Q: The target is an arsenate reductase from Loigolactobacillus, possibly just one domain: MMIQMYFHTSDPAKNKMARWFQQHQISLQSRNILRQPLTRPEIKHLFLMTANGSDDLLAKRSKATQALALDLEKLSFNQLVALIQKHPQILKNPIVFDDRSLLTGFNLEKVGVFIPQKQRKKERRSLFDQLYSAELI

The starting binder is a nanobody, numbered sequentially rather than by an antibody scheme: QVQLVESGGGLVQAGGSLRLSCGASGTTSSIILMGWYRQASGKQRELVASISSDGNKYYADSVKGRFTISRDNAKNTVYLQMNSLKPEDTAVYYCKASPFVGSDLDEYWGQGTQVTVSS

The two are predicted to dock like this:
């Protein structure tokens, strides 16, 4: 599956994420969710990929979230999805996922889960070839 | 269909006070969020203050301590008490209401009321 990145702000975390995927030559489909809004099924899919629901996905302390003046825990699930669709800036930024993994914000310790197994094997083989070539005596 | 009617704008000297009102009609649903925005000539519309049906409030930094938002849930009416007014507060003030209709979040705007603060 193609790896997706949803973002609403070109902040340092989004820029670091994009740079990391470019440097590792891993294809990334980027989507500015202010210009191409998320559908409700797409938002529900994000929740299905999380262990902790809104704690994983929502930037609860952001100015955009605080401006709503809402207790998000009192909303039904469908109401929360509708709110996110109208106000995508209450999501953490960026969100990167494929069919197995989801990551919010740039985290160097976790982003490696998106390296394909074929690329990991190639990197190990290249290291072996370098060691073999350097130590012929 | 929700209709919003603002009132209470006008001309006031710097340091004075005004109270804006906005009544919402045409819905039996709870209006989860109501608020005030303003737009000065040639500028983008900006959030001034908001209040939820539970009474939680938010204020923009530029008005904090001078403006107070409140609401009467029985009347579906939101108020903005504006004290210590400055010429920089001159703008058209718009009421916004955001009810849930089922699981859909709707947004409605008033027509605006002019506030002019003379120096």

Where do they meet?

A: On a largely helical face of the target. The binder's CDR1, CDR2 and nearby framework cover target residues from Lys63 to Lys74, while CDR3 reaches Arg40 and the stretch from Leu75 to His87. All structures and binding outcomes here are computed, with no experiment behind them.

Q: What happens to the binder with tyrosine in place of Ser50, leucine in place of Ser52, isoleucine in place of Phe100 and asparagine in place of Asp104?

A: This mutant is predicted to bind far worse, with no reliable pose. In the parent sequence, the CDR2 serines hydrogen-bond to the target's backbone at Ala67 and Ala69. In CDR3, Phe100 rests against target Leu75 and Gln79, and Asp104 forms a salt bridge with Arg40. Any of the changes could be responsible.

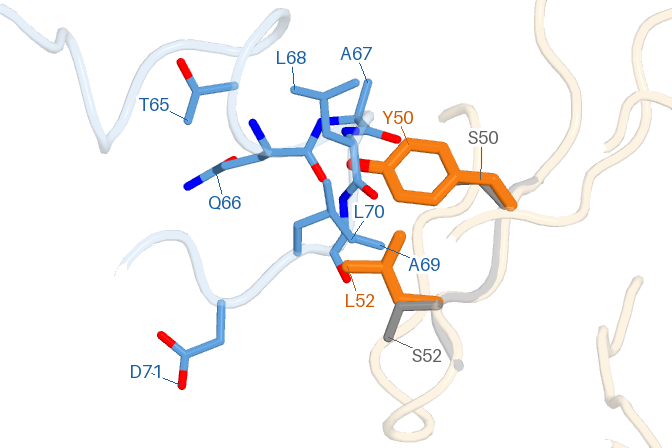
Tyr50 and Leu52 near target Ala67 and Ala69, with old side chains gray, new ones orange and target residues blue. In every panel, a dashed line is a polar contact in that particular model; a bond that most other predictions lack is treated as absent in the text.

Q: And leucine in place of Tyr58?

A: Predicted binding is far worse, and the placement becomes uncertain. This CDR2 tyrosine lies against the target's Gln66 and Ala67, where its broad ring probably supplies coverage that leucine cannot.

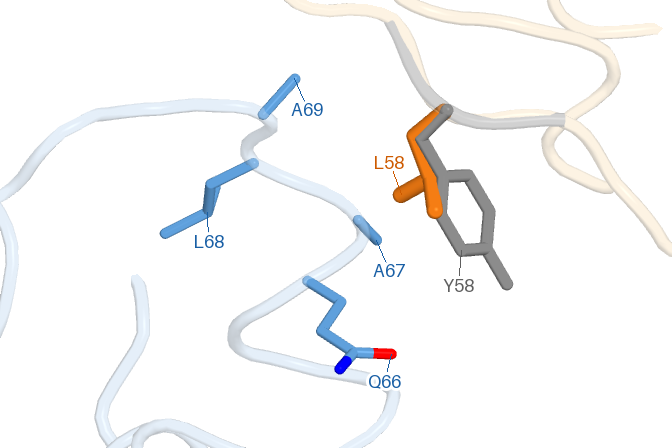
Leucine in place of Tyr58, near target Gln66 and Ala67.

Q: What about asparagine in place of Ser52, glutamate in place of Lys96, threonine in place of Ser103 and glutamate in place of Asp104?

A: Together they are predicted to bind far worse, leaving no trustworthy pose. Besides the contacts of Ser52 and Asp104, they put two CDR3 contacts at stake: Ser103 against target Asn78, and Lys96 grazing His87. Their effects cannot be separated.

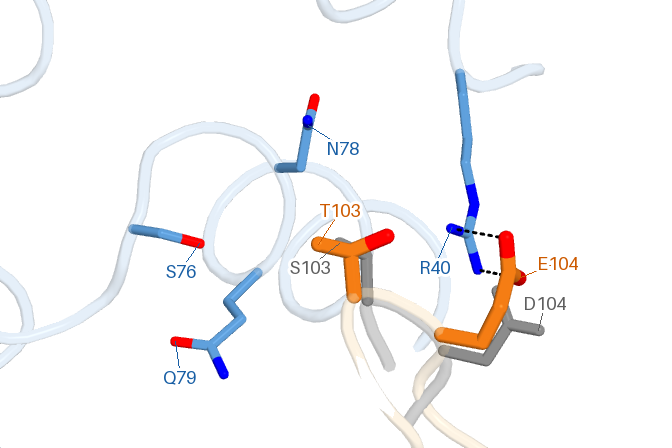
Thr103 and Glu104 near target Arg40 and Asn78.

Q: Isoleucine in place of Asn56, with aspartate in place of Leu105?

A: The pair is predicted to bind far worse, without a settled pose. Asn56 in CDR2 sits against target Ala69, and Leu105 in CDR3 against Leu83 and Lys86. A charge beside Leu83 could be costly, though either change may contribute.

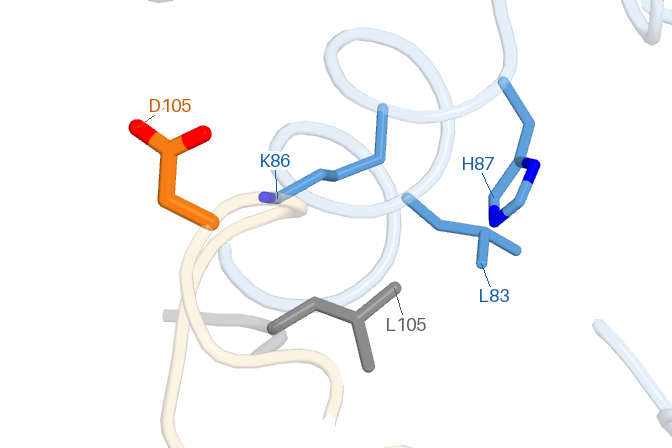
Aspartate in place of Leu105, near target Leu83, Lys86 and His87.

Q: How about valine in place of Ile32, lysine in place of Ser53, threonine in place of Lys57 and arginine in place of Gly102?

A: Far worse binding is predicted, with no dependable pose. Ile32 in CDR1 leans on target Leu70, but Lys57 only brushes Ala69, Gly102 only brushes Gln79, and Ser53 has no consistent partner. These contacts do not explain so large a drop.

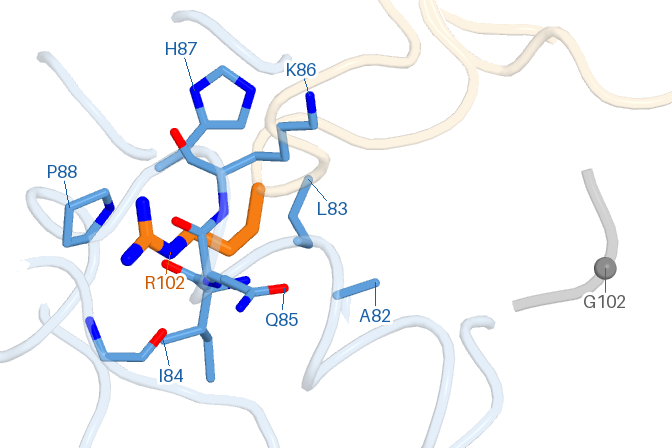
Arginine in place of Gly102, with target Ala82 through Pro88.

Q: Threonine in place of Phe100?

A: That alone is predicted to bind far worse, and no convincing pose emerges. A small polar side chain probably cannot cover the target's Leu75 and Gln79 as the ring does.

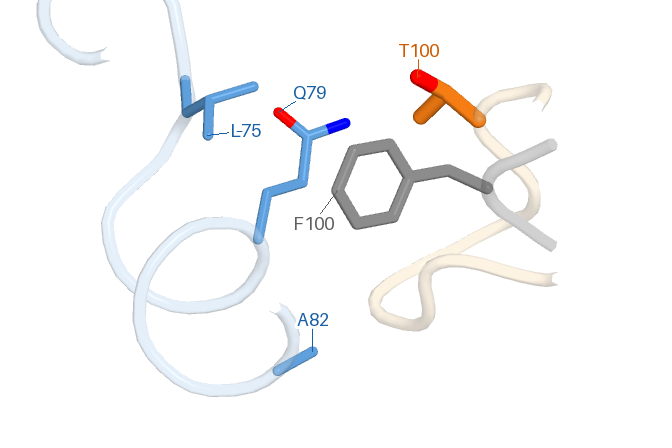
Threonine in place of Phe100, near target Leu75 and Gln79.

Q: Valine in place of Ile32, with aspartate in place of Ser103?

A: This mutant is predicted to bind better and becomes the parent sequence. Val32 keeps the contact with target Leu70. Asp103 adds Gln79 to the existing Asn78 contact, although binder Leu105 loosens from target Lys86. A negative charge may suit the neighbourhood of the target's Arg40, but neither change can take sole credit.

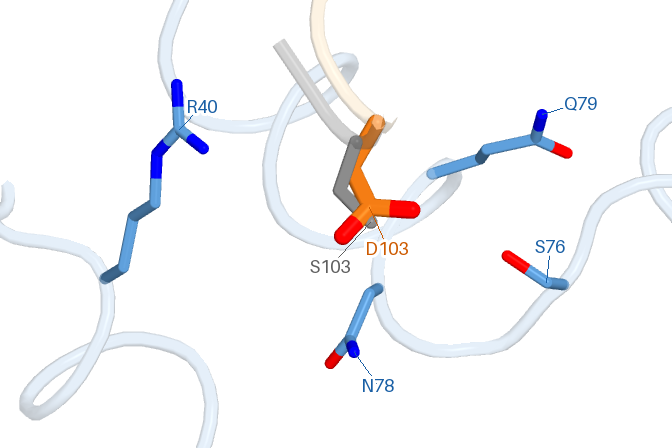
Aspartate in place of Ser103, near target Arg40, Asn78 and Gln79.

Q: Phenylalanine in place of Leu105?

A: Predicted binding is better, so the change is kept. Leucine only skims the target's Leu83 and Lys86, whereas the ring presses against both and reaches His87, apparently filling the space more fully. The binder's Glu107 gains a hydrogen bond to His87, and its Asp103 gains one to Asn78 while losing touch with Gln79.

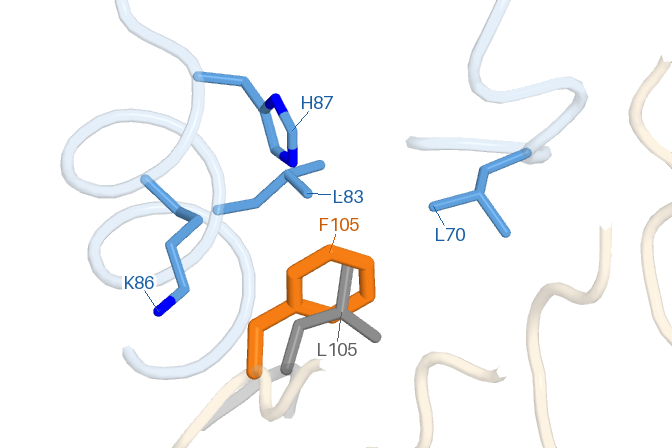
Phenylalanine in place of Leu105, near target Leu83, Lys86 and His87.

Q: Threonine in place of Lys57?

A: It is predicted to bind about as well, and the parent sequence stands. Either residue at this CDR2 position only grazes target Ala69, so little seems to depend on it.

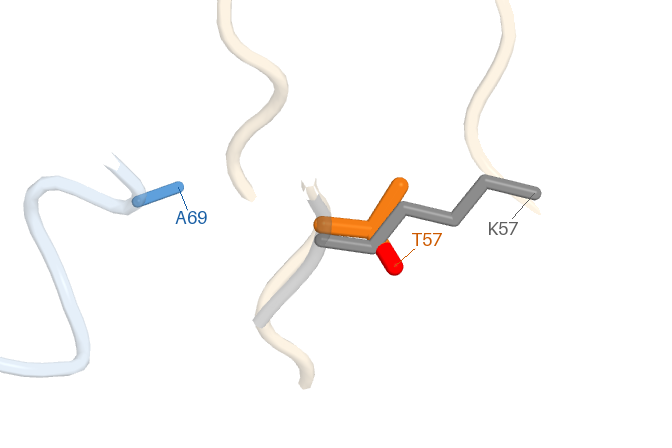
Threonine in place of Lys57, near target Ala69.

Q: Proline in place of Phe105?

A: The mutant is predicted to bind worse. Proline meets target Ala82, Leu83 and Lys86 but misses His87, and the binder's Glu107 loses both Lys86 and His87. Its shorter reach and constrained backbone may unsettle this end of CDR3.

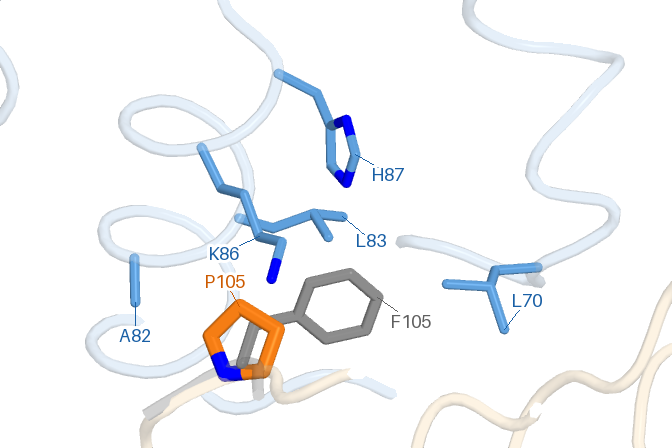
Proline in place of Phe105, near target Ala82, Leu83, Lys86 and His87.

Q: Asparagine in place of Asp106?

A: Predicted binding is essentially unchanged, so the parent sequence stays. Neither side chain at this CDR3 position makes lasting contact with the target.

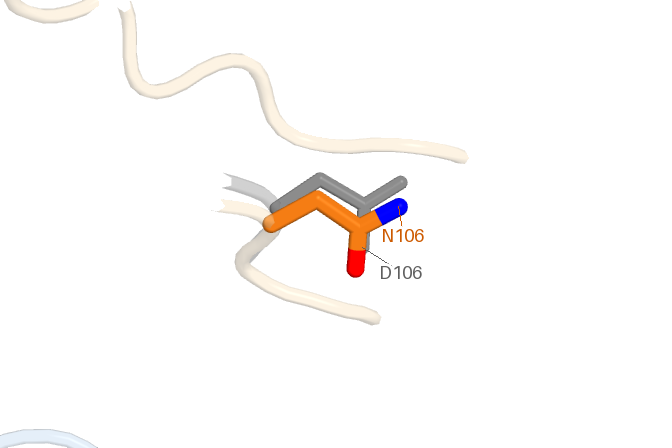
Asparagine in place of Asp106, with no target residue close enough to draw.

Q: Aspartate in place of Glu107?

A: It is predicted to bind far worse, with no reliable pose. Glu107 in CDR3 lies along the target's Lys86 and hydrogen-bonds to His87. Aspartate has the same charge but is one carbon shorter, which suggests that reach matters.

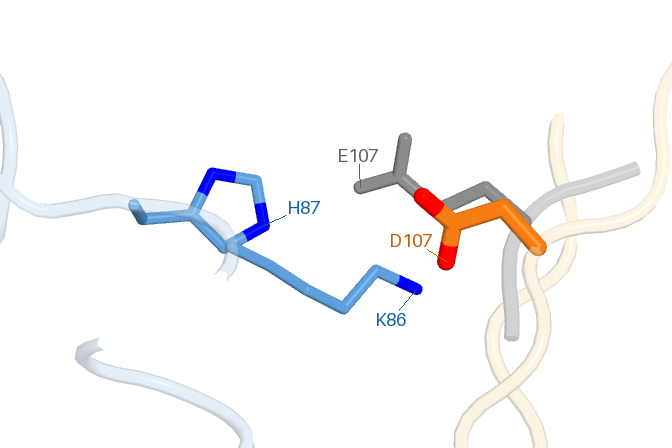
Aspartate in place of Glu107, near target Lys86 and His87.

Q: Glutamine in place of Tyr58, with asparagine in place of Phe105?

A: The prediction is far worse binding and an unresolved pose. Polar amides replace two rings, one against target Gln66 and Ala67, the other against Leu83, Lys86 and His87. Earlier single changes suggest that both losses could hurt.

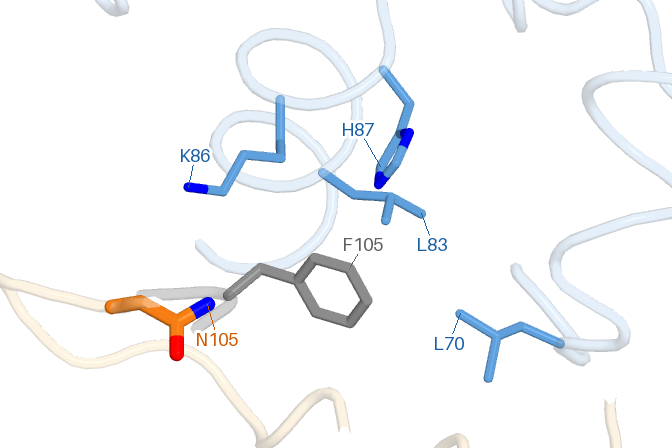
Asparagine in place of Phe105, near target Leu83, Lys86 and His87.

Q: What of isoleucine in place of Leu33, glutamine in place of Pro99, arginine in place of Gly102 and asparagine in place of Asp106?

A: The combination is predicted to bind better, and all four carry forward. In CDR1, Ile33 keeps leucine's contact with target Leu68 and adds Leu70. In CDR3, Arg102 only brushes target Gln79, as glycine does, while positions 99 and 106 still lack steady partners. The extra hydrophobic packing is a plausible cause, but it is not tested alone.

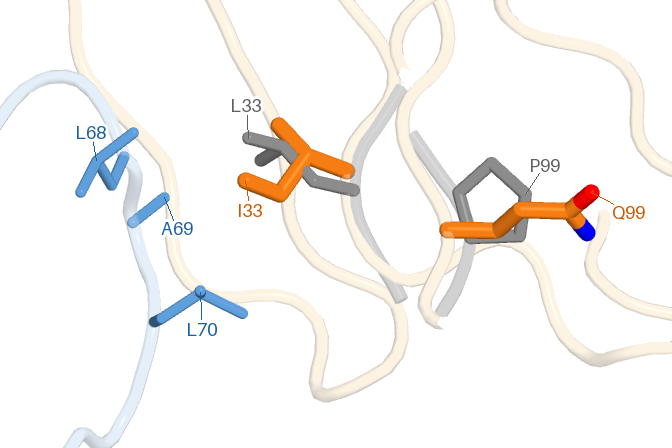
Ile33 and Gln99, with target Leu68, Ala69 and Leu70.

Q: Arginine in place of Ser52?

A: Predicted binding is far worse, and the binder takes a different pose. Serine nestles against target Ala69 and hydrogen-bonds to its backbone, while arginine bonds to the backbone of target Thr50 instead. The original spot probably lacks room for a larger side chain.

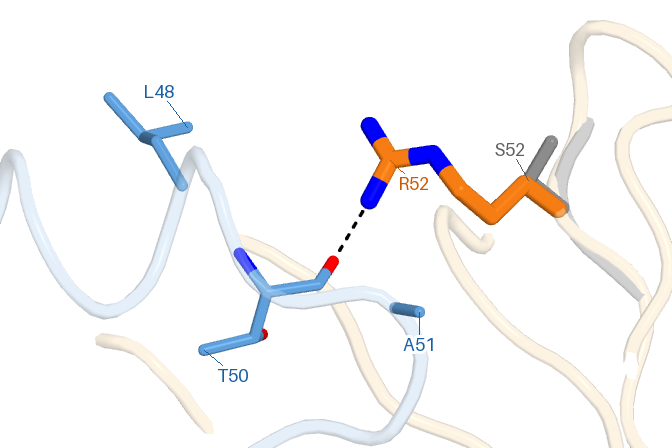
Arginine in place of Ser52, near target Leu48, Thr50 and Ala51.

Q: Which design comes out best?

A: The one carrying Val32, Ile33, Gln99, Arg102, Asp103, Phe105 and Asn106. It is predicted to bind far better than the start, with a confidently modelled interface: QVQLVESGGGLVQAGGSLRLSCGASGTTSSIVIMGWYRQASGKQRELVASISSDGNKYYADSVKGRFTISRDNAKNTVYLQMNSLKPEDTAVYYCKASQFVRDDFNEYWGQGTQVTVSS

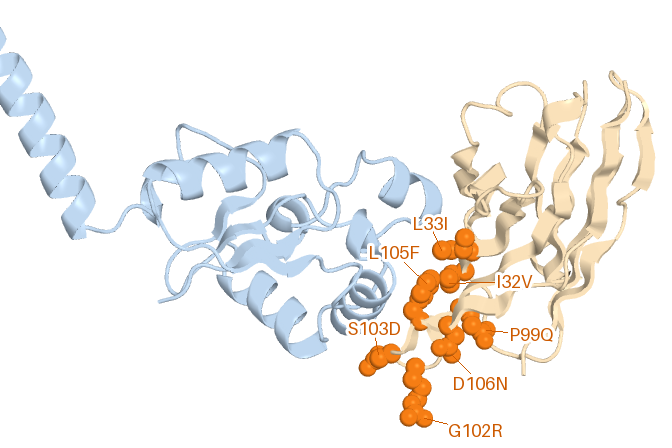
The final complex, with the target pale blue, the binder pale orange and side chains that differ from the start as orange spheres.

Q: What does this target want from a binder?

A: The predictions favor aromatic rings at three binder positions: Tyr58 against target Gln66 and Ala67, Phe100 against Leu75 and Gln79, and Phe105 against Ala82, Leu83, Lys86 and His87. Branched hydrophobic residues at binder positions 32 and 33 suit the target's Leu68 and Leu70, while small serines at 50 and 52 bond to its backbone.

Acidic binder residues supply much of the rest. Glu107 reaches target His87, Asp103 bonds to Asn78 and Arg40, and Asp54, Asp61 and Asp104 pair with Lys74, Lys63 and Arg40 respectively, though those salt bridges are not tested individually. Binder positions 57 and 106 tolerate the changes tried. The predictions argue against replacing the rings with smaller side chains, enlarging Ser52 or shortening Glu107.